# A helix, a loop and a strand: nanobody design against the protease Prp

The target is the ribosomal processing cysteine protease Prp from Candidatus Hepatoplasma crinochetorum, and the sequence used here may be only one domain of it. The chosen site poses a mixed chemical problem. One part is a helix that offers a few greasy side chains among asparagines and an acid. Another is a strand whose backbone can pair with a binder's backbone. Between them lies a polar loop with a histidine. A binder must cover the greasy patches without leaving the polar groups unsatisfied.

The starting binder is a nanobody, a single antibody domain that makes contact mostly through three loops, CDR1, CDR2 and CDR3. Residues are numbered sequentially along each chain, not by an antibody scheme. Structures and outcomes alike were computed, and any binding effect described here remains an estimate until experiments confirm it.

Target sequence: MIFINFYKNKQQEFIKFKIKGHADLNKDDLKNKLICAGCSAIIFGTVNSLDNLDHNNCQILIKDNLIEINILKITIQNQILLKGLYYSLSTLQEDNYDNIKIKIG

Starting nanobody: QVQLVETGGGLVQPGGSLRLSCAASGFTFSISFMGWARQVPGKGLEWVSYIGMAGNAYYQDSVKGRFTISRDNAKSTVYLQMNSLKPEDTAVYYCATVAVISGGDAEFDSWGQGTQVTVSS

Structure prediction before any mutation:
């Protein structure tokens, strides 16, 4: 089961993204072990985009079974990218509802 | 398990150049942020440079313009080209994986064994 959390401030701006998950753990490759190849492509594509387009305003944590994005300063760039992340993962969830849970809060 | 093996260190005169290489295995290299840190004698460990998945590179101010980090995802290898070397660049250089990127700084996770760089007349 993959658990995805988005967090918003009172102004409904995305301030944090967190993914934690497992299903077929491989200890030799835990850092990148997202069960769904689609999840991996969407999330790492977004991480790469944030790093290239808004490097100074984001904190990115990459650990074995955890990826976390914290917004340090709200910008047009990071809000578009996090909205895109949300919609892309929601699209993937439609075909994988039993394996992917997405929450806002 | 993560394995990082640094090569290319040595003795060089001031103004000289060295190219460090880091062979990586045991993880998915192409989606990892990679970096170099150094331990200067009498000082703590300091980050030198790191490079993102698509090759965007960041440098400590003291090496900016003199050092170039690069990566080859097909070979799972990270490089550090060090030009215009100074005696203060003398250190053990470590290849590492990056765990946290925040405000222009990086925190490293897994480390290699290190390679000695000595800049001396």
């Amino acid at each position: 089961m993959i658990f995805i959390n988005f967090y918003k401030n009172k102004q409904q701006e995305f301030i944090k993204f967190k993914i934690k998950g497992h299903a077929d753990l491989n200890k030799d490759d835990l850092k990148n072990k997202l069960i769904c190849a689609g999840c991996s492509a969407i999330i790492f594509g977004t991480v790469n985009s944030l790093d290239n387009l808004d490097h100074n305003n984001c904190q990115i944590l990459i650990k074995d079974n955890l990826i976390e994005i914290n917004i340090l300063k709200i910008t047009i760039q990071n809000q578009i990218l996090l909205k895109g992340l949300y919609y892309s993962l929601s699209t993937l969830q439609e075909d994988n509802y039993d394996n992917i849970k997405i929450k806002i809060g | 398990q993560v394995q990082l093996v640094e090569t290319g260190g040595g003795l060089v005169q001031p103004g000289g150049s060295l190219r460090l290489s880091c062979a990586a295995s045991g993880f998915t290299f192409s989606i990892s942020f990679m970096g170099w840190a150094r331990q200067v004698p009498g000082k703590g460990l300091e980050w030198v440079s790191y490079i993102g998945m698509a090759g965007n590179a960041y440098y400590q101010d003291s090496v900016k313009g003199r050092f170039t980090i690069s990566r080859d995802n097909a070979k799972s290898t990270v490089y550090l080209q060090m030009n215009s070397l100074k005696p203060e660049d003398t250190a053990v250089y470590y290849c590492a994986t990056v765990a946290v990127i925040s405000g222009g700084d990086a925190e490293f996770d897994s480390w290699g064994q290190g390679t000695q760089v000595t800049v001396s007349s």

On the target, F44, V47, N48, D51 and N52 lie on helices, H55, N56 and L72 in loops, and C58 to K63 on a strand. In the starting model, binder I31 and M53 packed on target F44, while binder F33 reached V47, D51 and I62. Binder Y50 and Y58 both engaged H55, and Y58 also hydrogen-bonded to the backbone of D51. In CDR3, binder A99 and I101 paired backbone to backbone with target I62 and I60, while V100 and S102 sat against Q59.

## CDR1 and CDR3 against F44 and Q59

The first variant carried T28S in CDR1 and V100E in CDR3. T28 had no steady contact with the target, whereas V100 packed on target Q59. The pair underperformed the template in silico, so the starting design stayed in place. The model gave no trustworthy placement for the variant, so its contacts cannot be compared. T28S is a mild change; V100E puts a charge where a greasy side chain had been packed, which may be the costlier of the two.

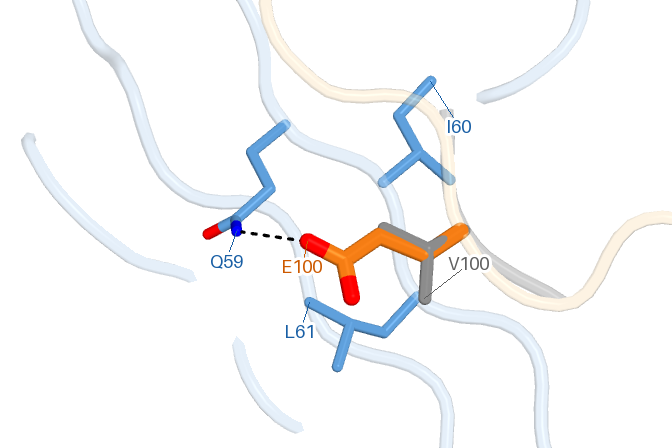
Close-up of V100E near target Q59, I60 and L61, with the old side chain in gray, the new one in orange and the target's residues in blue. Each close-up shows one of several predicted models, with close polar atoms joined by dashes; the text counts only contacts that most of the models share.

The next variant combined S32D in CDR1 with A54Y in CDR2. S32 made no steady contact, and A54 only brushed the target's N48 and N52. This was also a poorer predicted binder than the template, which was kept. Again the pose was too uncertain to read. A54 sat close to the helix with little side chain of its own, so the bulk of tyrosine is a plausible problem, though D32 came with it and cannot be cleared.

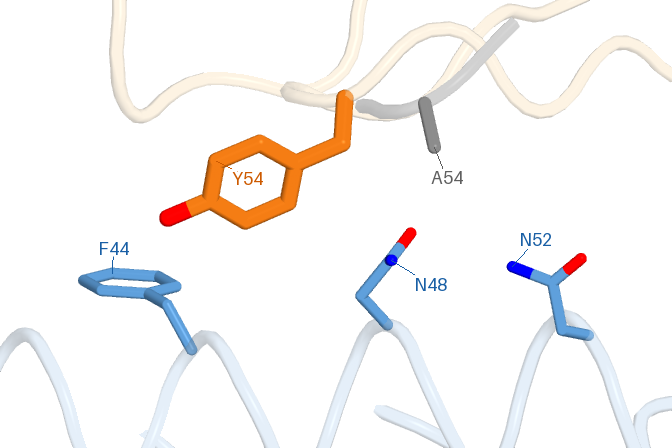
Close-up of A54Y beside target F44, N48 and N52.

I31T and T97W were then tried together. I31 packed on target F44, and T97, in CDR3, had no steady contact. The variant underperformed the template in silico and was set aside, with no dependable pose to show what became of either residue. T97W is much the larger change in size and could have disturbed the loop, but the pairing does not separate its effect from that of I31T.

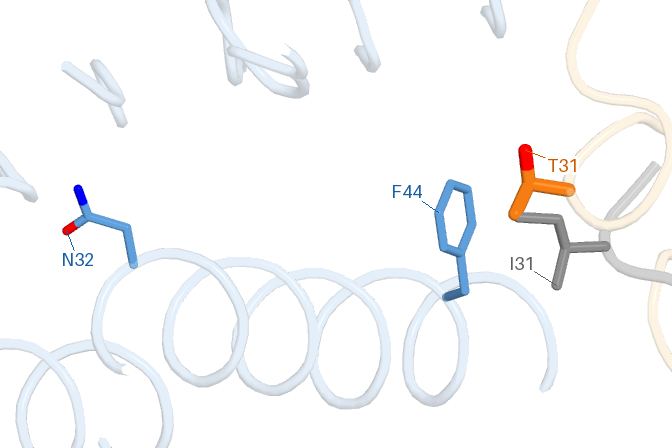
Close-up of I31T near target N32 and F44.

The same CDR1 position changed again in I31L, now joined by V100L. The old residues packed on target F44 and Q59 respectively. This variant outperformed the template in silico and replaced it, so both leucines were carried forward. L31 still packed on F44, while L100 kept Q59 and added target L61. The extra contact between two greasy side chains is a reasonable explanation, although the two substitutions were not tested apart.

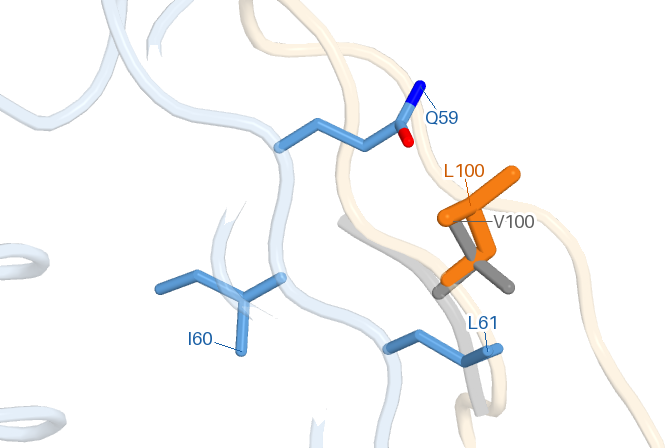
Close-up of V100L near target Q59, I60 and L61.

## CDR2 at D51 and H55, with CDR3 alongside

With the leucine template, binder Y58 packed on target D51 and H55, hydrogen-bonded to both, and also hydrogen-bonded to the backbone of D51. The next variant replaced it through Y58N and added L100I, at a position now packed on Q59 and L61. It was a poorer predicted binder, and the template stayed. N58 kept only a glancing contact with D51, and I100 held L61 but lost Q59. Nearby, Y50 exchanged its hydrogen bond to H55 for one to D51 and no longer packed on H55, and M53 lost V47. Asparagine is polar but smaller than tyrosine and has no ring, which may be why it could not fill the same role.

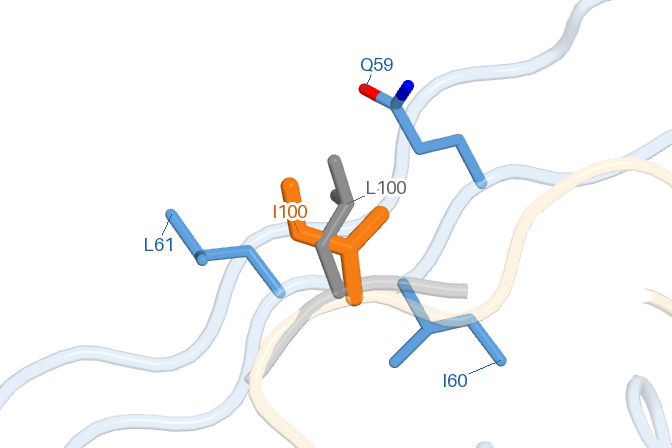
Close-up of L100I near target Q59, I60 and L61.

Y58L came next, paired with I101M. It removed the same set of contacts to D51 and H55, while I101 was the residue whose backbone paired with that of target I60. The variant underperformed by a wide margin in silico, and the template was retained. No reliable pose emerged. Leucine has no side-chain group that can hydrogen-bond, a likely handicap beside an acid and a histidine, but I101M may have contributed.

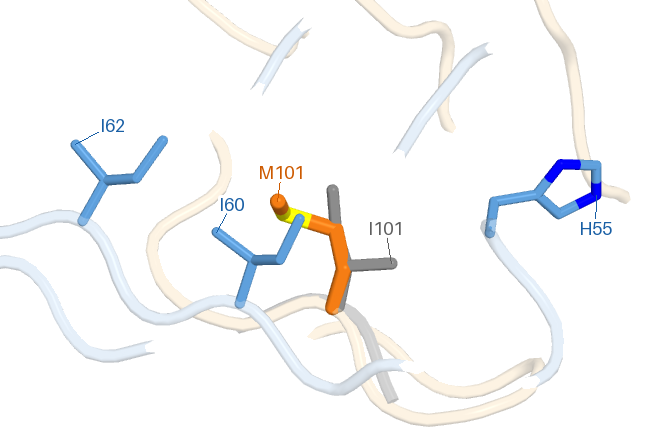
Close-up of I101M near target H55, I60 and I62.

Two other CDR2 positions changed in G52Y and N56K. G52 made slight contact with target D51, and N56 packed on target N52. The outcome was a far poorer predicted binder, and neither substitution was kept. The model could not place the variant with any assurance. A lysine near D51 might have been expected to help on charge alone, so the large side chain introduced at G52 is the easier suspect, though an unproven one.

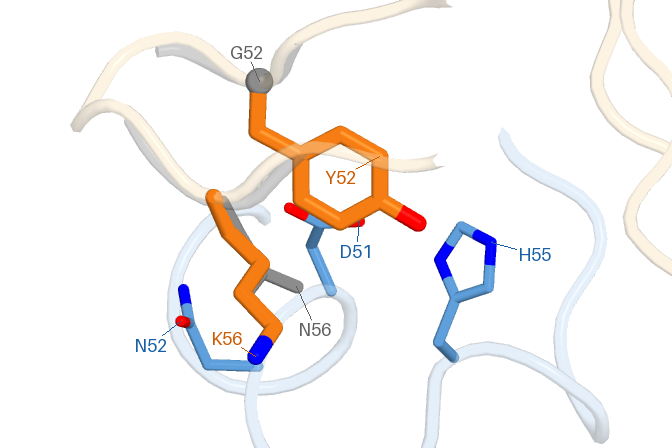
Close-up of G52Y and N56K, with the variant laid onto the earlier design's pose, near target D51, N52 and H55.

M53F and L100G were tested together. M53 packed on target F44, V47 and N48, and L100 on Q59 and L61. This variant fell far below the template in silico and was dropped, and its pose was again unresolved. Phenylalanine remains greasy, but glycine has no side chain with which to cover Q59 and L61. That loss may explain much of the result, though the pair leaves the question open.

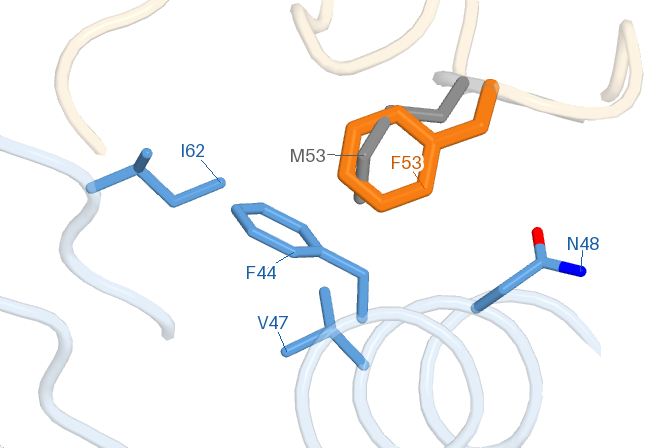
Close-up of M53F near target F44, V47, N48 and I62.

Position 58 was altered once more, by Y58I, this time with G103R in CDR3. Y58 still held its contacts to D51 and H55, and G103 lay lightly against target N56, C58 and L72. The variant was a much poorer predicted binder, and the template was unchanged. Here the pose could be read: I58 only grazed D51, and R103 made slight contact with H55 and N56. Y50 lost both its hydrogen bond to H55 and its packing there, and M53 lost V47. Like leucine, isoleucine cannot hydrogen-bond through its side chain, which probably left this polar corner poorly served.

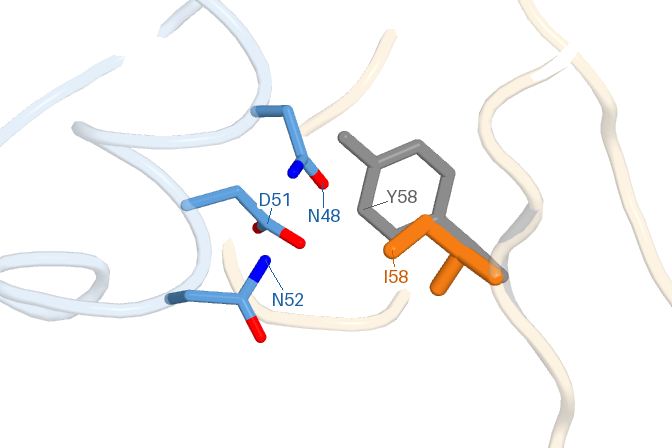
Close-up of Y58I, with the old binder laid onto the new pose, near target N48, D51 and N52.

## CDR3 along the strand from I60 to K63

The next variant joined A54G in CDR2 to A99F in CDR3. A54 lightly touched target N48 and N52, while A99 packed on K63 and paired backbone to backbone with I62. The variant outperformed the template in silico and became the new one, bringing both substitutions with it. F99 kept the I62 pairing and the K63 contact and added packing on L61, while the backbone of G54 now hydrogen-bonded to N48. M53 gave up V47. The larger aromatic side chain probably covers more of the strand than alanine could, but G54 may share the benefit.

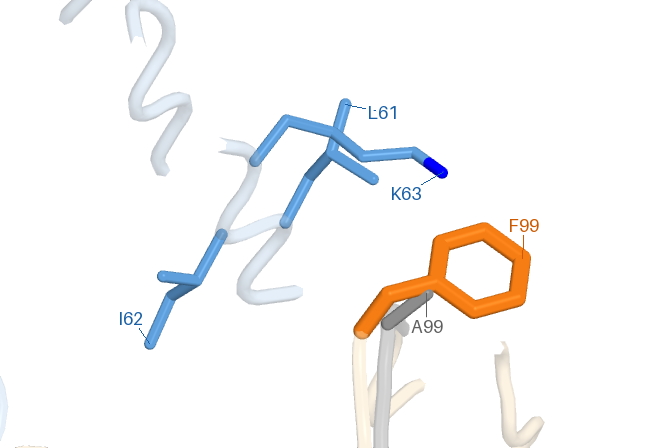
Close-up of A99F near target L61, I62 and K63.

G52N and G104L followed, replacing one glycine in CDR2 and one in CDR3. G52 made slight contact with target D51, and G104 with H55 and N56. The pair underperformed the template by a large margin in silico, and both glycines were kept. The model did not settle on a credible arrangement. Each substitution put a side chain where there had been none, close to the target's surface, so crowding is a fair guess.

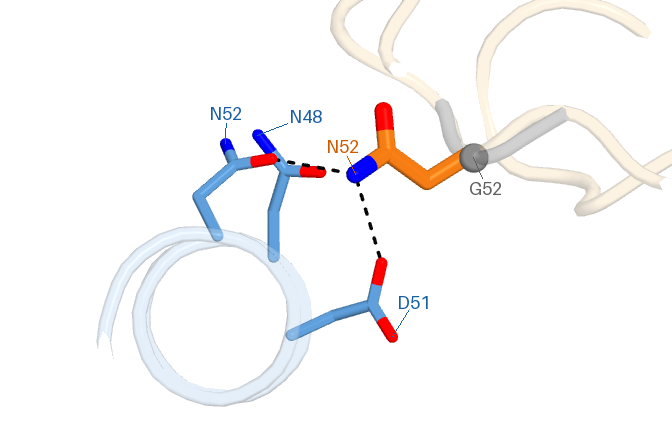
Close-up of G52N near target N48, D51 and N52.

F99V and S102G then revisited CDR3. F99 packed on target L61 and K63 and paired with the backbone of I62, while S102 packed on Q59 and hydrogen-bonded to it. The variant was a poorer predicted binder, and the template held. V99 kept L61 but lost K63 and the I62 pairing. G102 lost its Q59 contacts and merely skimmed N56, C58 and L72. The backbone pairing with I60 passed from I101 to L100, which packed on H55 instead of Q59 and L61, while M53 regained V47. The smaller valine and the missing serine side chain may together have let the loop shift.

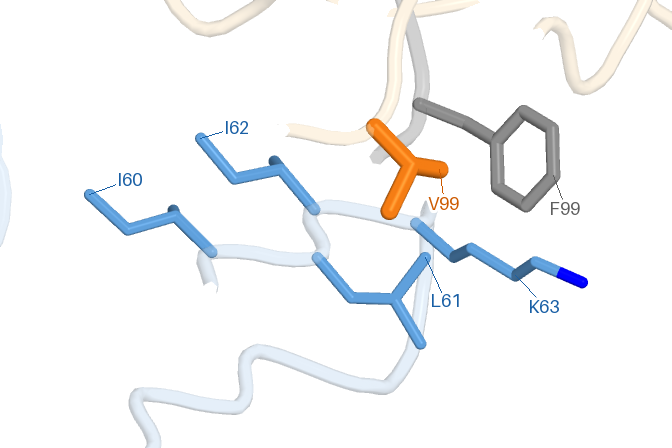
Close-up of F99V near target I60, L61, I62 and K63.

## CDR2 at D51 and H55, with CDR1 and Q59

N56S and Y58D changed two neighboring CDR2 contacts. N56 hydrogen-bonded to target N52, and Y58 had its full set of contacts to D51 and H55. The variant underperformed the template in silico, and neither substitution was adopted. S56 only grazed D51 and N52. D58 still packed on H55 and hydrogen-bonded to it, but its contacts with D51 were gone. Two acids tend to repel, which would fit the loss of D51, although the shorter S56 may have added to the deficit.

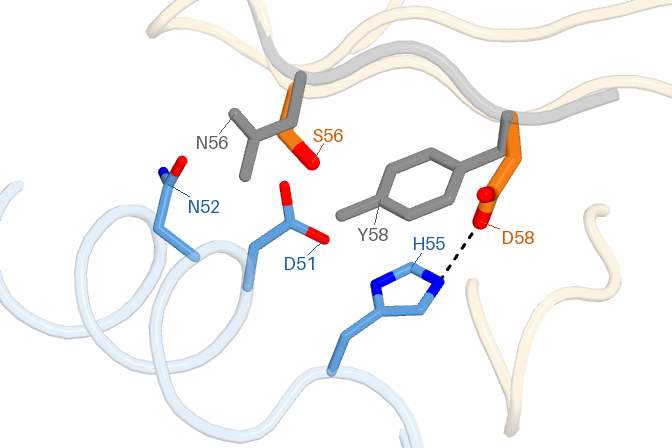
Close-up of Y58D and N56S near target D51, N52 and H55.

Y58H was then combined with A57P. A57 made no steady contact, and Y58 again held D51 and H55. This variant was a better predicted binder than the template and took its place, with both H58 and P57 retained. H58 kept hydrogen bonds to D51 and H55 and packed on H55, though it lost the bond to D51's backbone and its packing on D51. The side chain of N56 now hydrogen-bonded to the backbone of D51 instead of to N52, and G103 gained a backbone pairing with C58. Histidine is a polar aromatic that can carry positive charge, which plausibly suits an acid. P57 still touched nothing steadily, so any contribution from it is hidden.

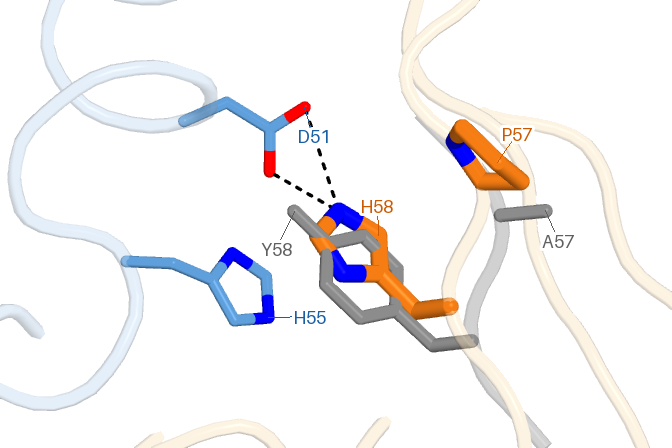
Close-up of Y58H and A57P near target D51 and H55.

L31T and S102T came next. L31 packed on target F44, and S102 packed on Q59 and hydrogen-bonded to it. The variant outperformed the template in silico, so both threonines were carried forward. The direct contacts were essentially the same: T31 on F44, and T102 packed on and hydrogen-bonded to Q59. The one recorded gain was H58 packing on D51 again. These contacts do not fully explain the improvement. They do show that T31, part of an earlier losing pair, can be accommodated in this background.

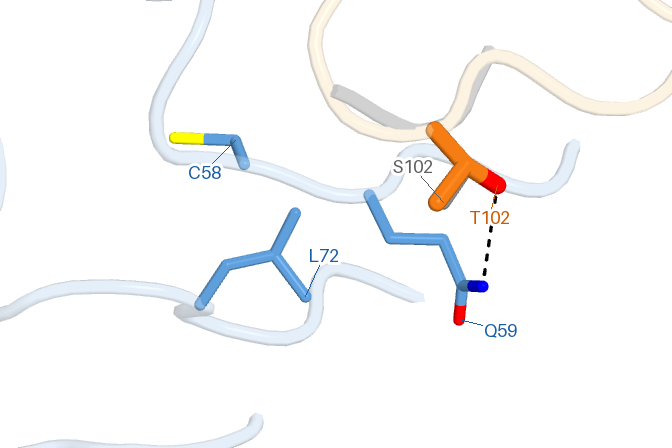
Close-up of S102T near target C58, Q59 and L72.

## M53 at F44, and CDR3 from C58 to K63

M53L was paired with D105T. M53 packed on target F44, while D105 had no steady contact. The variant was a poorer predicted binder, and the template stayed. L53 kept F44 and added N48, and T105 remained without a steady contact. The losses lay elsewhere: Y50 no longer packed on H55 or hydrogen-bonded to it, and H58 also lost its hydrogen bond to H55. Weaker engagement of that histidine may account for the result, but the contacts do not show which substitution caused it.

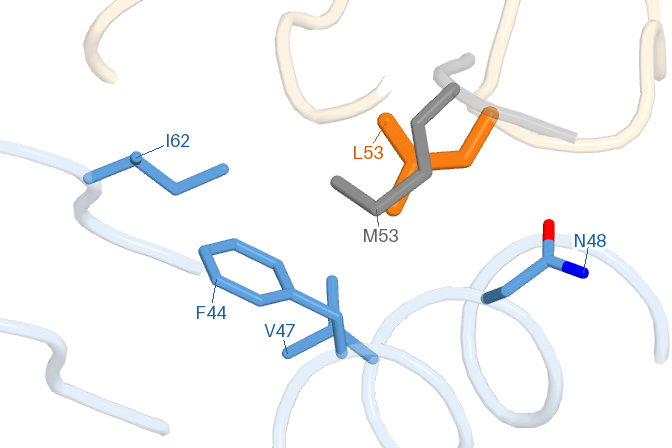
Close-up of M53L near target F44, V47, N48 and I62.

F99L and G104D were tried together. F99 packed on target L61 and K63 and paired with I62's backbone, while G104 lightly touched H55 and N56. The variant underperformed the template in silico and was not kept. Yet L99 preserved every listed contact of F99, D104 stayed near H55 and N56, and the backbone of G103 gained a hydrogen bond to H55. Only H58's packing on D51 disappeared. The contacts therefore explain little; the loss of an aromatic ring at position 99 is one possibility.

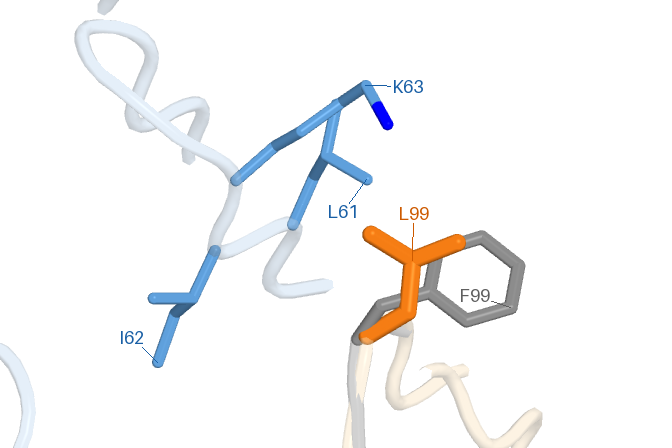
Close-up of F99L near target L61, I62 and K63.

I101F and G103Y put two aromatic side chains into CDR3. I101 paired with the backbone of target I60, and G103 with that of C58. This variant was a far poorer predicted binder, and the template was retained. F101 kept its pairing and also packed on I60. Y103 packed on N56 but lost the C58 pairing. H58 lost its packing on D51 and its hydrogen bond to H55, and T102 lost its hydrogen bond to Q59. The bulk of Y103 may have pushed the loop out of place, outweighing the new packing.

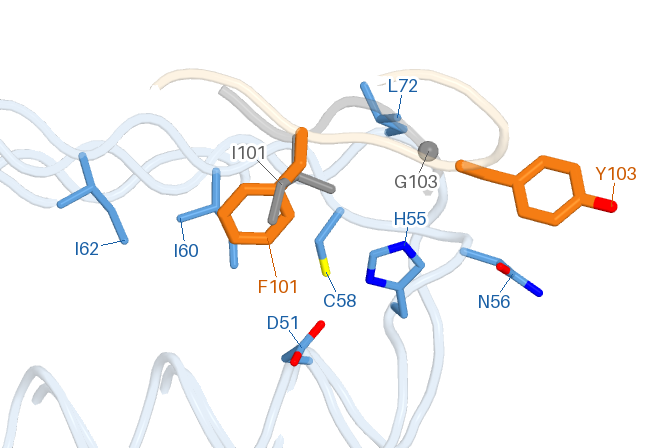
Close-up of I101F and G103Y near target D51, H55, N56, C58, I60, I62 and L72.

T31Y and G103K were also tested as a pair. T31 packed on target F44, and G103 still paired with the backbone of C58. The variant was a poorer predicted binder than the template, and neither substitution was taken up. Y31 kept F44 and added S40, and K103 packed on L72. Against those gains, the C58 pairing was lost and T102 no longer packed on Q59. New side-chain contacts apparently did not repay the disturbance along the strand.

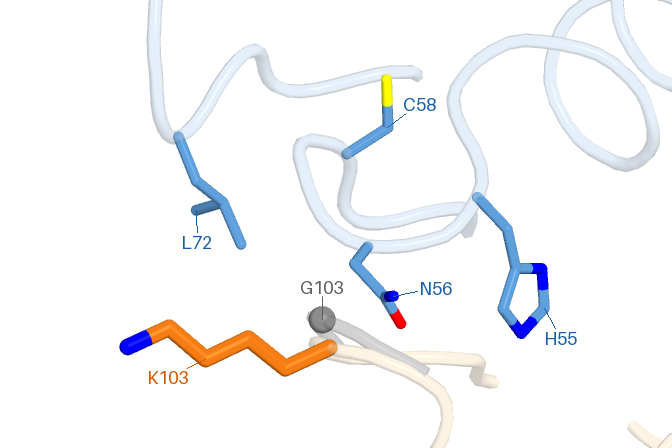
Close-up of G103K near target H55, N56, C58 and L72.

## What this target wants from a binder

The best design of the run was the template that carried T31, G54, P57, H58, F99, L100 and T102. It was a far better predicted binder than the starting nanobody.

Best design: QVQLVETGGGLVQPGGSLRLSCAASGFTFSTSFMGWARQVPGKGLEWVSYIGMGGNPHYQDSVKGRFTISRDNAKSTVYLQMNSLKPEDTAVYYCATVFLITGGDAEFDSWGQGTQVTVSS

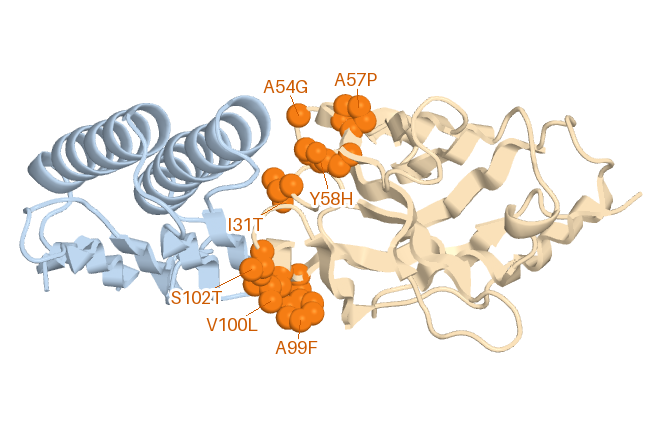
The whole final complex, with the target in pale blue, the binder in pale orange and the side chains that differ from the start as orange spheres.

The predictions favor CDR3 lying along the target strand, with F99, I101 and G103 pairing with the backbones of I62, I60 and C58. Position 99 seems to want a large aromatic side chain over L61 and K63: phenylalanine was adopted over alanine, and the pairs containing valine or leucine lost. Position 100 favors leucine against Q59 and L61, while glutamate, isoleucine and glycine all appeared in losing pairs. Position 102 suits a small hydroxyl side chain that can engage Q59. D109, never varied, forms a modeled salt bridge with K63.

In CDR2, position 58 calls for a polar aromatic residue that can serve both D51 and H55. Tyrosine did this and histidine was adopted in its place, whereas asparagine, aspartate, leucine and isoleucine all came in losing pairs. N56 and M53 are best left alone on this evidence, as is Y50, which was never varied but often lost H55 in weaker variants. Position 31 tolerates isoleucine, leucine or threonine against F44.

The predictions also advise against filling the glycines at 52, 103 and 104, or placing a bulky residue at 54. Because every variant carried two substitutions, these remain leanings, and single changes would be needed to test them.